# Mutating a minibinder against a Deinococcus DUF559 domain-containing protein

Target sequence, possibly a single domain of the protein: MRVIYSAALIQRAREGRQQPTPAERRLWLNFLRGHPARFRRQVPVMGYILDFYSPSARLCLELDGQTHDGAAAQAYDAERTRQLEAAGIRVVRFTNADVLGNLEGVCVKIELALQGEVVSLTRM

Starting minibinder, 68 residues: MFIDKILDFFAKKAKGKKKKKFKRFVKALKIFDDELDEFSDDEVEKVFRVYARKFGFKDIFESFLKLQ

The two are predicted to dock like this:
Amino acid sequence: MRVIYSAALIQRAREGRQQPTPAERRLWLNFLRGHPARFRRQVPVMGYILDFYSPSARLCLELDGQTHDGAAAQAYDAERTRQLEAAGIRVVRFTNADVLGNLEGVCVKIELALQGEVVSLTRM
Amino acid sequence: MFIDKILDFFAKKAKGKKKKKFKRFVKALKIFDDELDEFSDDEVEKVFRVYARKFGFKDIFESFLKLQ
């Protein structure tokens, strides 16, 4: 059975790739672009738009610049992660502050995730 | 602690340009925050192997391992 995406979802993914946040731009330009894992930006998967995704590694990287104080927002993020992980996609999250202030640490943690090492790499 | 032993060894061996790289390395480890305290010695070794390779400390790290 083929997964069908709405035209609106596909268009939002295209728009996100054209207008990255400063953190998204920094991580993409300095590390993910050209990486052997072949990350793609703003990828529509299972009705979600993933910030960065490697199909070969089945690894999703998400940048989160806001506090998840609301119960509804936290429930949405938890359900998103649960559905992606049930499909075999690992999700690793970083704050925008981490990317902007500790890019080298972010990059090494991504490399560890790509190697399947260290149990604490995936965070809700 | 195993982490402290590794960091002390690196601090003694990192001279000149490697001293600046060691400072960057220590800063990068902060991405793990309090998690490093929960890592087993094996997990710490795996993290430091990746970092040592990336930051140019492979020889220093291998020397540390042989002294254990």

The site centred on the target helix carrying Glu104, Gly105, Val108, Lys109 and Leu112, flanked by loops at Asn102 and from Glu117 to Val119. It offered a nonpolar patch with charged edges, which the binder met mainly through helices 2 and 4.

All structures and changes in binding were computed, not measured. Each design was made from the best one so far, the incumbent, and compared with it.

## Design 1: I3P, K46Q, Y51A

I3P, K46Q and Y51A together scored far below the starting design, and no reliable pose emerged. In binder helix 4, Lys46 had formed a salt bridge with target Glu117, and Tyr51 had rested on target Val108. Binder Ile3 had no steady target contact, but proline could have disturbed helix 1. The three effects could not be separated here.

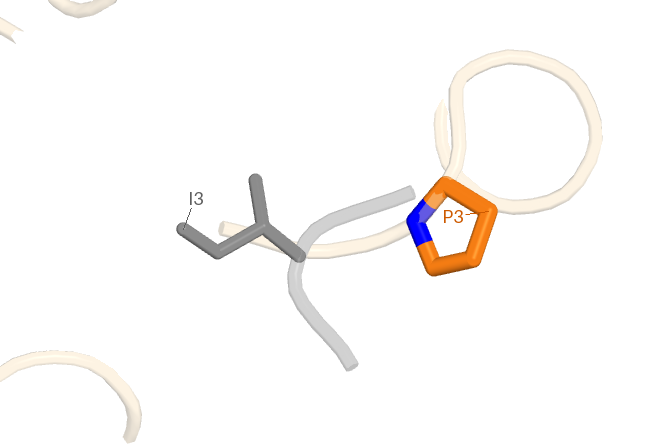
I3P overlaid on the earlier pose, with the old side chain gray and the new orange; target residues, otherwise blue, are too distant to appear. These views use one predicted model apiece and draw its polar contacts as dashes; the discussion ignores those that don't recur across predictions.

## Design 2: F39M

F39M scored about level with the incumbent. Phe39, in a binder loop, had lain against target Val118 and Ser120, whereas methionine found no lasting partner. That packing seemed to contribute little.

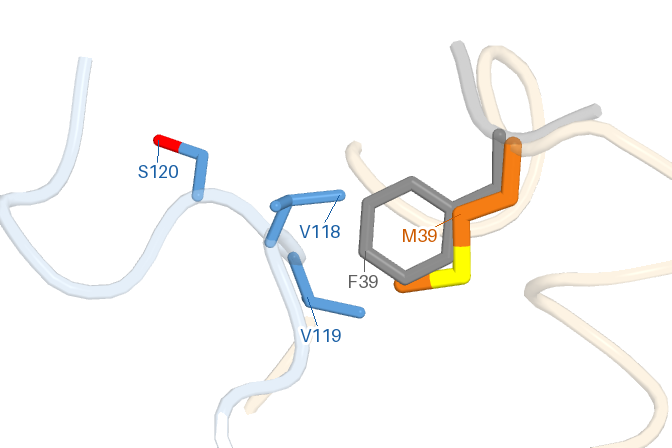
F39M beside target Val118, Val119 and Ser120.

## Design 3: E35Y, E43N, K46Y

The combination of E35Y, E43N and K46Y was predicted to impair binding severely. Binder Glu35 had paired with target Lys109 and Arg123, and binder Lys46 with target Glu117, while binder Glu43 had only grazed target Val119. Losing those salt bridges together may have been costly, but the new pose was too uncertain to tell.

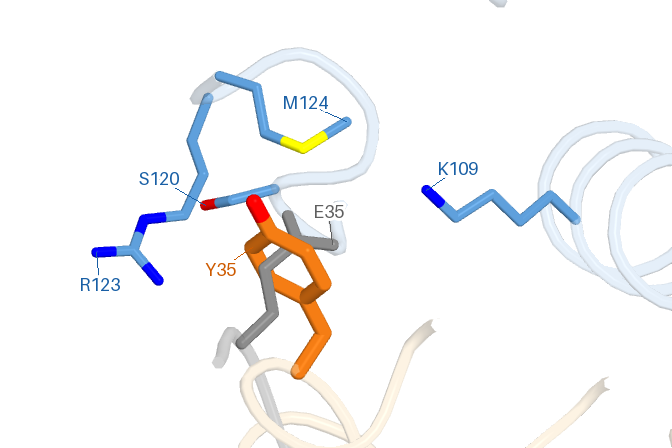
E35Y with target Lys109, Ser120, Arg123 and Met124.

## Design 4: E35N

E35N left the score essentially unchanged. This helix 3 position lost its salt bridges to target Lys109 and Arg123, though asparagine still leaned on Arg123. Binder Tyr51 gained a hydrogen bond to the backbone of target Gly105, so the bridges were probably either dispensable or compensated for.

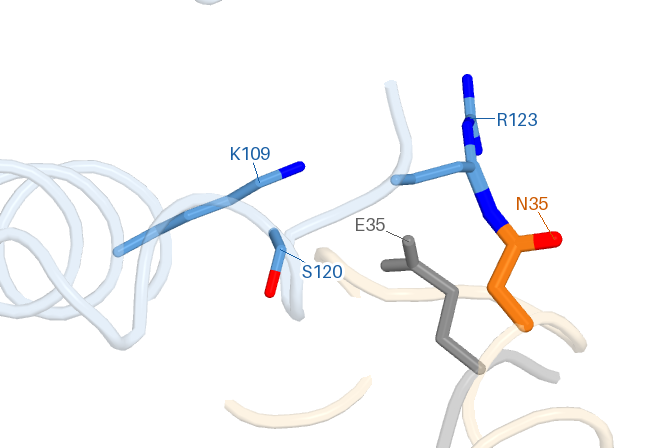
E35N near target Lys109, Ser120 and Arg123.

## Design 5: K27E, A28N, K46R

With K27E, A28N and K46R, the design was far inferior by the score and could not be placed reliably. In binder helix 2, Lys27 had hydrogen-bonded to target Gly101 and Asn102, and Ala28 had bonded through its backbone to Asn102 while touching target Glu104. Arginine preserved the charge at binder position 46. Crowding by the larger Asn28 was one possible cause.

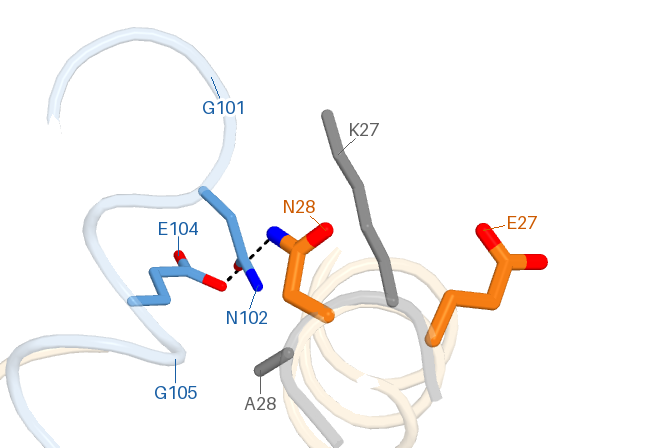
A28N and K27E with target Gly101, Asn102, Glu104 and Gly105.

## Design 6: I31H

I31H scored far below the incumbent. Ile31, in binder helix 2, had nestled among target Phe94, Asp98, Gly105, Val106 and Lys109. Histidine gave no dependable pose, plausibly because a flat, polar ring fitted poorly where a branched hydrocarbon had been.

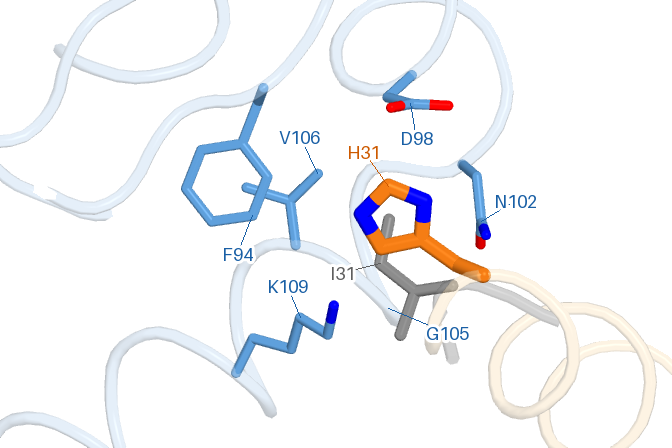
I31H among target Phe94, Asp98, Asn102, Gly105, Val106 and Lys109.

## Design 7: K46R

K46R was predicted to leave binding about the same. Arginine kept the salt bridge to target Glu117, so either positive side chain appeared to serve.

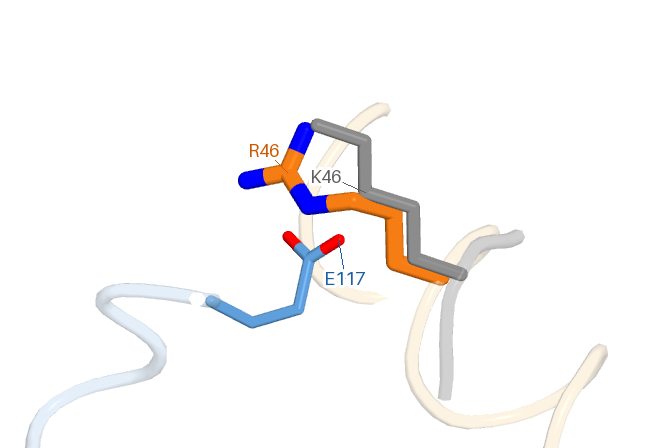
K46R opposite target Glu117.

## Design 8: K27R

K27R made no clear difference to the score. Arginine only brushed target Gly101 and Asn102, where lysine had made hydrogen bonds, suggesting that those bonds carried little weight.

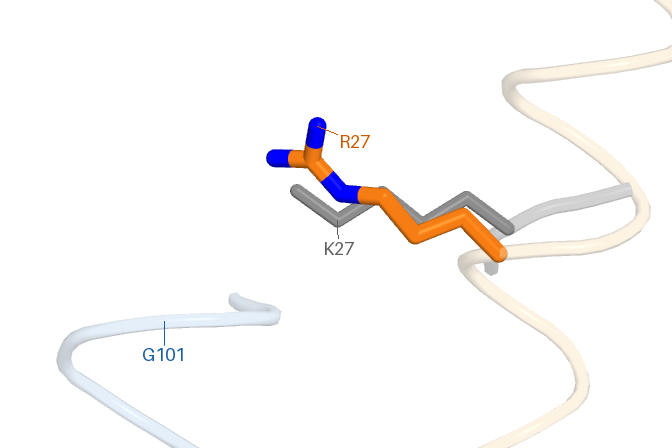
K27R beside target Gly101.

## Design 9: K30I, E35S, V50I

Together, K30I, E35S and V50I were predicted to impair binding greatly, leaving the pose unresolved. Binder Lys30 had scarcely reached target Asn102, and design 4 had tolerated losing the charge of binder Glu35. Binder Val50 had sat against target Val108 and Leu112, so extra bulk there was a suspect, though untested alone.

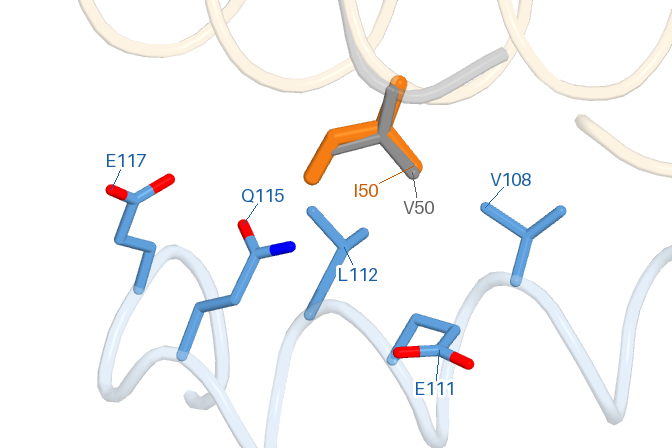
V50I with target Val108, Glu111, Leu112, Gln115 and Glu117.

## Design 10: K27E

K27E alone scored on a par with the incumbent. Glutamate gave up the hydrogen bonds and merely skimmed target Asn102. Tolerance of this charge reversal, and of K46R, pointed to A28N or a combined effect in design 5.

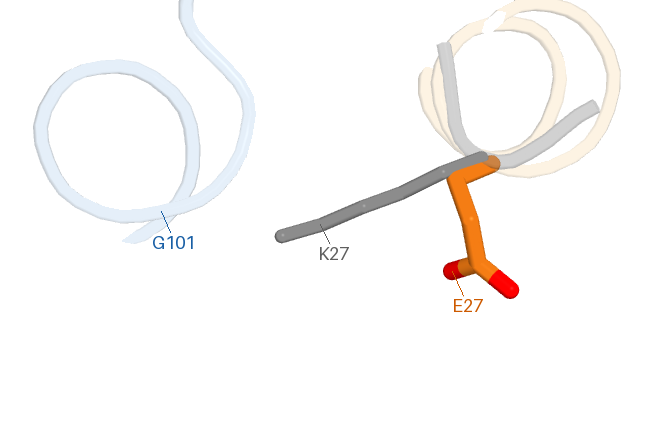
K27E beside target Gly101.

## Design 11: R24Q, A28Q, F39L

The design bearing R24Q, A28Q and F39L was far inferior by the score, with no trustworthy pose. It removed the charge that had paired binder Arg24 with target Glu104, enlarged binder Ala28 beside that same glutamate, and altered the loop position that had tolerated methionine. The helix 2 mutations seemed the likelier causes.

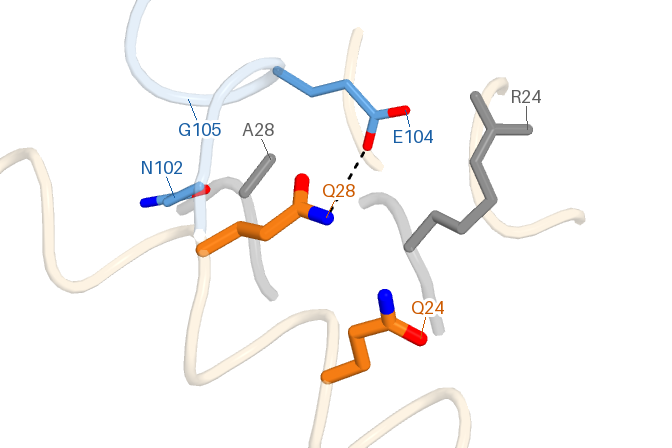
A28Q and R24Q with target Asn102, Glu104 and Gly105.

## Design 12: Y51A

Y51A scored far above the incumbent and replaced it. Alanine still touched target Val108, as tyrosine had. Binder Phe32 now reached Val108 too, binder Lys54 shifted from Val108 to target Glu104, and binder Ile31 lost contact with target Phe94. Removing the bulky ring may have let the binder settle more comfortably on the target helix. The result also cast suspicion on the other mutations in design 1.

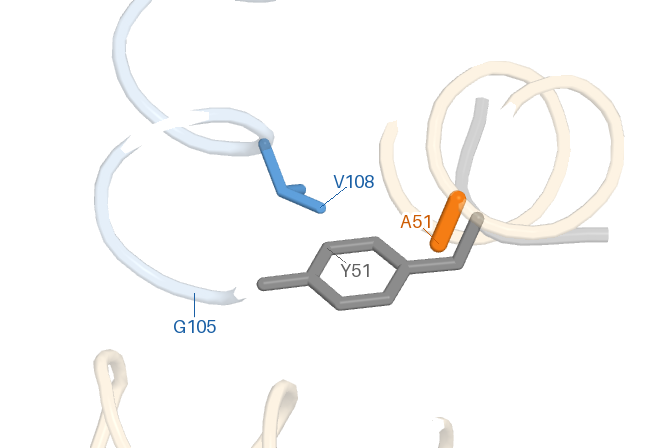
Y51A facing target Gly105 and Val108.

## Design 13: F55R

Added to the Y51A incumbent, F55R was predicted to impair binding sharply. Phe55, in binder helix 4, had rested against target Glu104. Arginine might have paired with that acid, yet no credible pose formed, suggesting that nonpolar packing mattered more here than opposite charge.

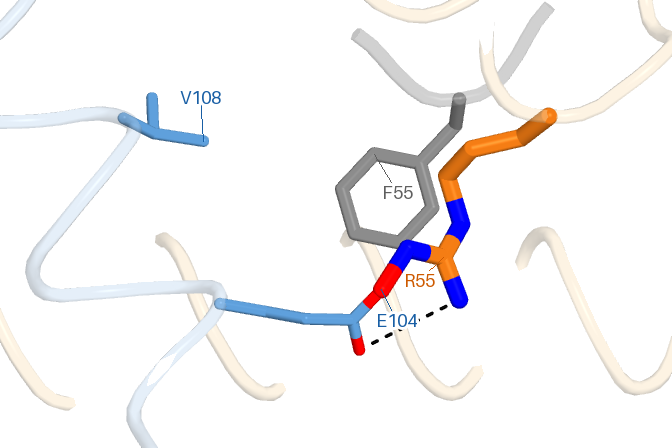
F55R near target Glu104 and Val108.

## Design 14: E38W

E38W was neither superior nor inferior by the score. Neither side chain at this helix 3 position held a steady target contact, so the large ring apparently had nothing to grip. Binder Lys27 regained its hydrogen bond to the backbone of target Gly101, without evident benefit.

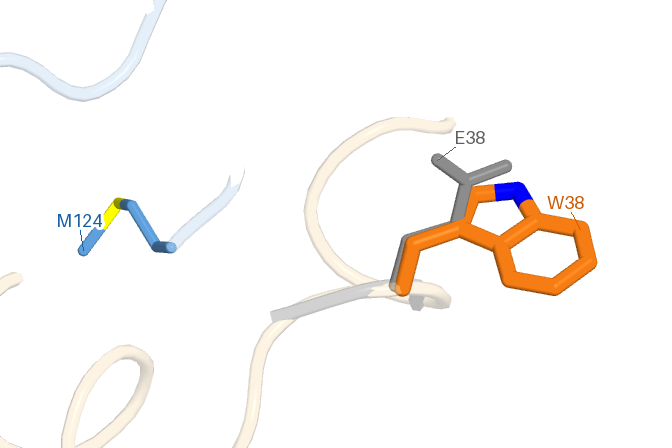
E38W with target Met124.

## Design 15: K12R, K27R, K54F

K12R, K27R and K54F together scored about the same as the incumbent. Binder position 12 stayed off the interface and position 27 at its fringe. Binder Lys54 had touched target Glu104 and Cys107, and phenylalanine added target Phe31 and Val108, while binder Ile31 lost target Val106. The contacts did not clearly explain why broader packing brought no gain.

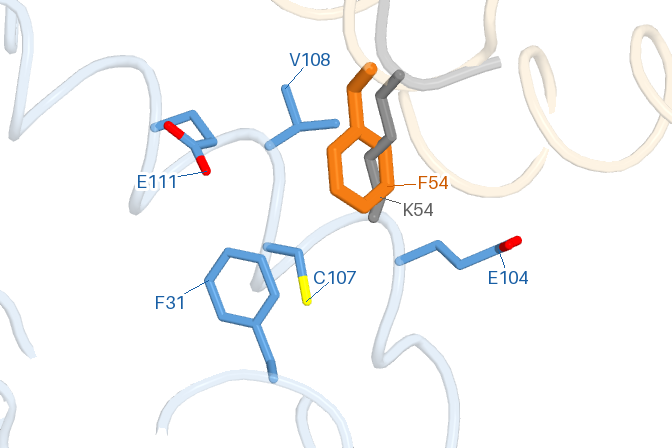
K54F among target Phe31, Glu104, Cys107, Val108 and Glu111.

## Design 16: K46Q, R53N, K54F

The set K46Q, R53N and K54F was predicted to improve binding, and all three were carried forward. In place of lysine's salt bridge, binder Gln46 lay against target Leu112, Glu117 and Val118 and hydrogen-bonded to the Val118 backbone. Binder Phe54 repeated its contacts from design 15, and position 53 remained off the interface. Binder Phe39 and Glu43 gained packing against target Val119, while binder Phe32 lost target Val108.

An amide suits exposed backbone, so Gln46 may have helped secure the target loop, but no design isolated its contribution.

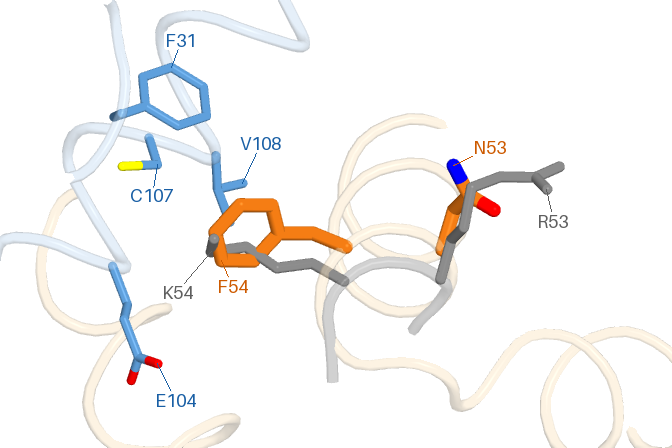
K54F and R53N with target Phe31, Glu104, Cys107 and Val108.

## Design 17: I31D

I31D scored far below the new incumbent and yielded no reliable pose. Binder Ile31 had contacted target Asp98, Gly105 and Lys109. Aspartate probably sacrificed nonpolar packing and put a negative charge near Asp98. As with histidine, a polar replacement fared poorly.

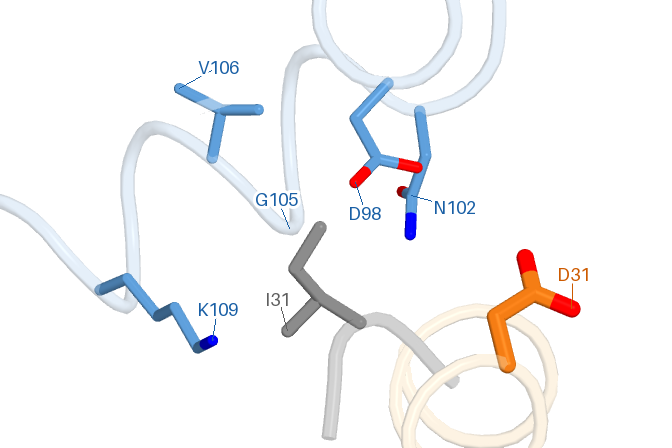
I31D overlaid on the earlier pose, with target Asp98, Asn102, Gly105, Val106 and Lys109.

## The final design: K46Q, Y51A, R53N, K54F

Design 16 was the best overall. It scored far above the start and had a confidently modelled interface.

Final sequence: MFIDKILDFFAKKAKGKKKKKFKRFVKALKIFDDELDEFSDDEVEQVFRVAANFFGFKDIFESFLKLQ

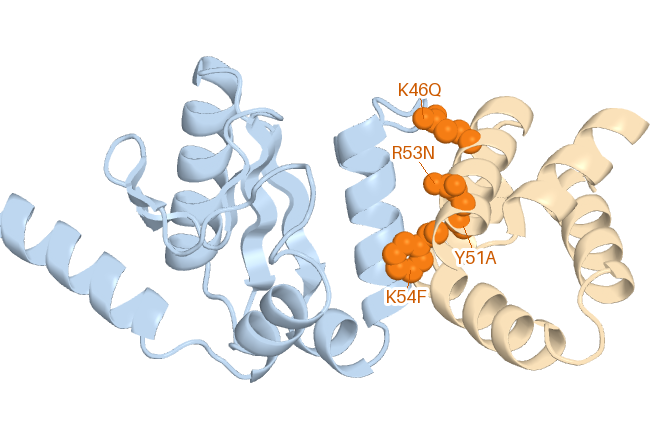
The final complex, with the target pale blue, the binder pale orange, and the K46Q, Y51A, R53N and K54F side chains as orange spheres.

## What this target wants from a binder

The predictions favored close nonpolar packing along the target helix from Glu104 to Leu112, supplied by binder Ile31, Phe32, Val47, Val50, Ala51, Phe54 and Phe55. Single mutations gave the firmest evidence: isoleucine over polar residues at 31, phenylalanine over arginine at 55, and a small alanine over tyrosine at 51, facing target Val108.

At the edges, the favored design paired binder Arg24 with target Glu104 and binder Glu43 with target Arg123, and offered the amide of binder Gln46 to the target Val118 backbone. Gln46 and Phe54 were supported only as part of a group. The single mutations tried at binder positions 27, 35, 38 and 39 mattered little.

The predictions argued against polar or charged side chains at binder positions 31 and 55 and a bulky ring at 51. More tentatively, because those mutations came in groups, they disfavored enlarging Ala28 or Val50, neutralizing Arg24, and putting proline in helix 1.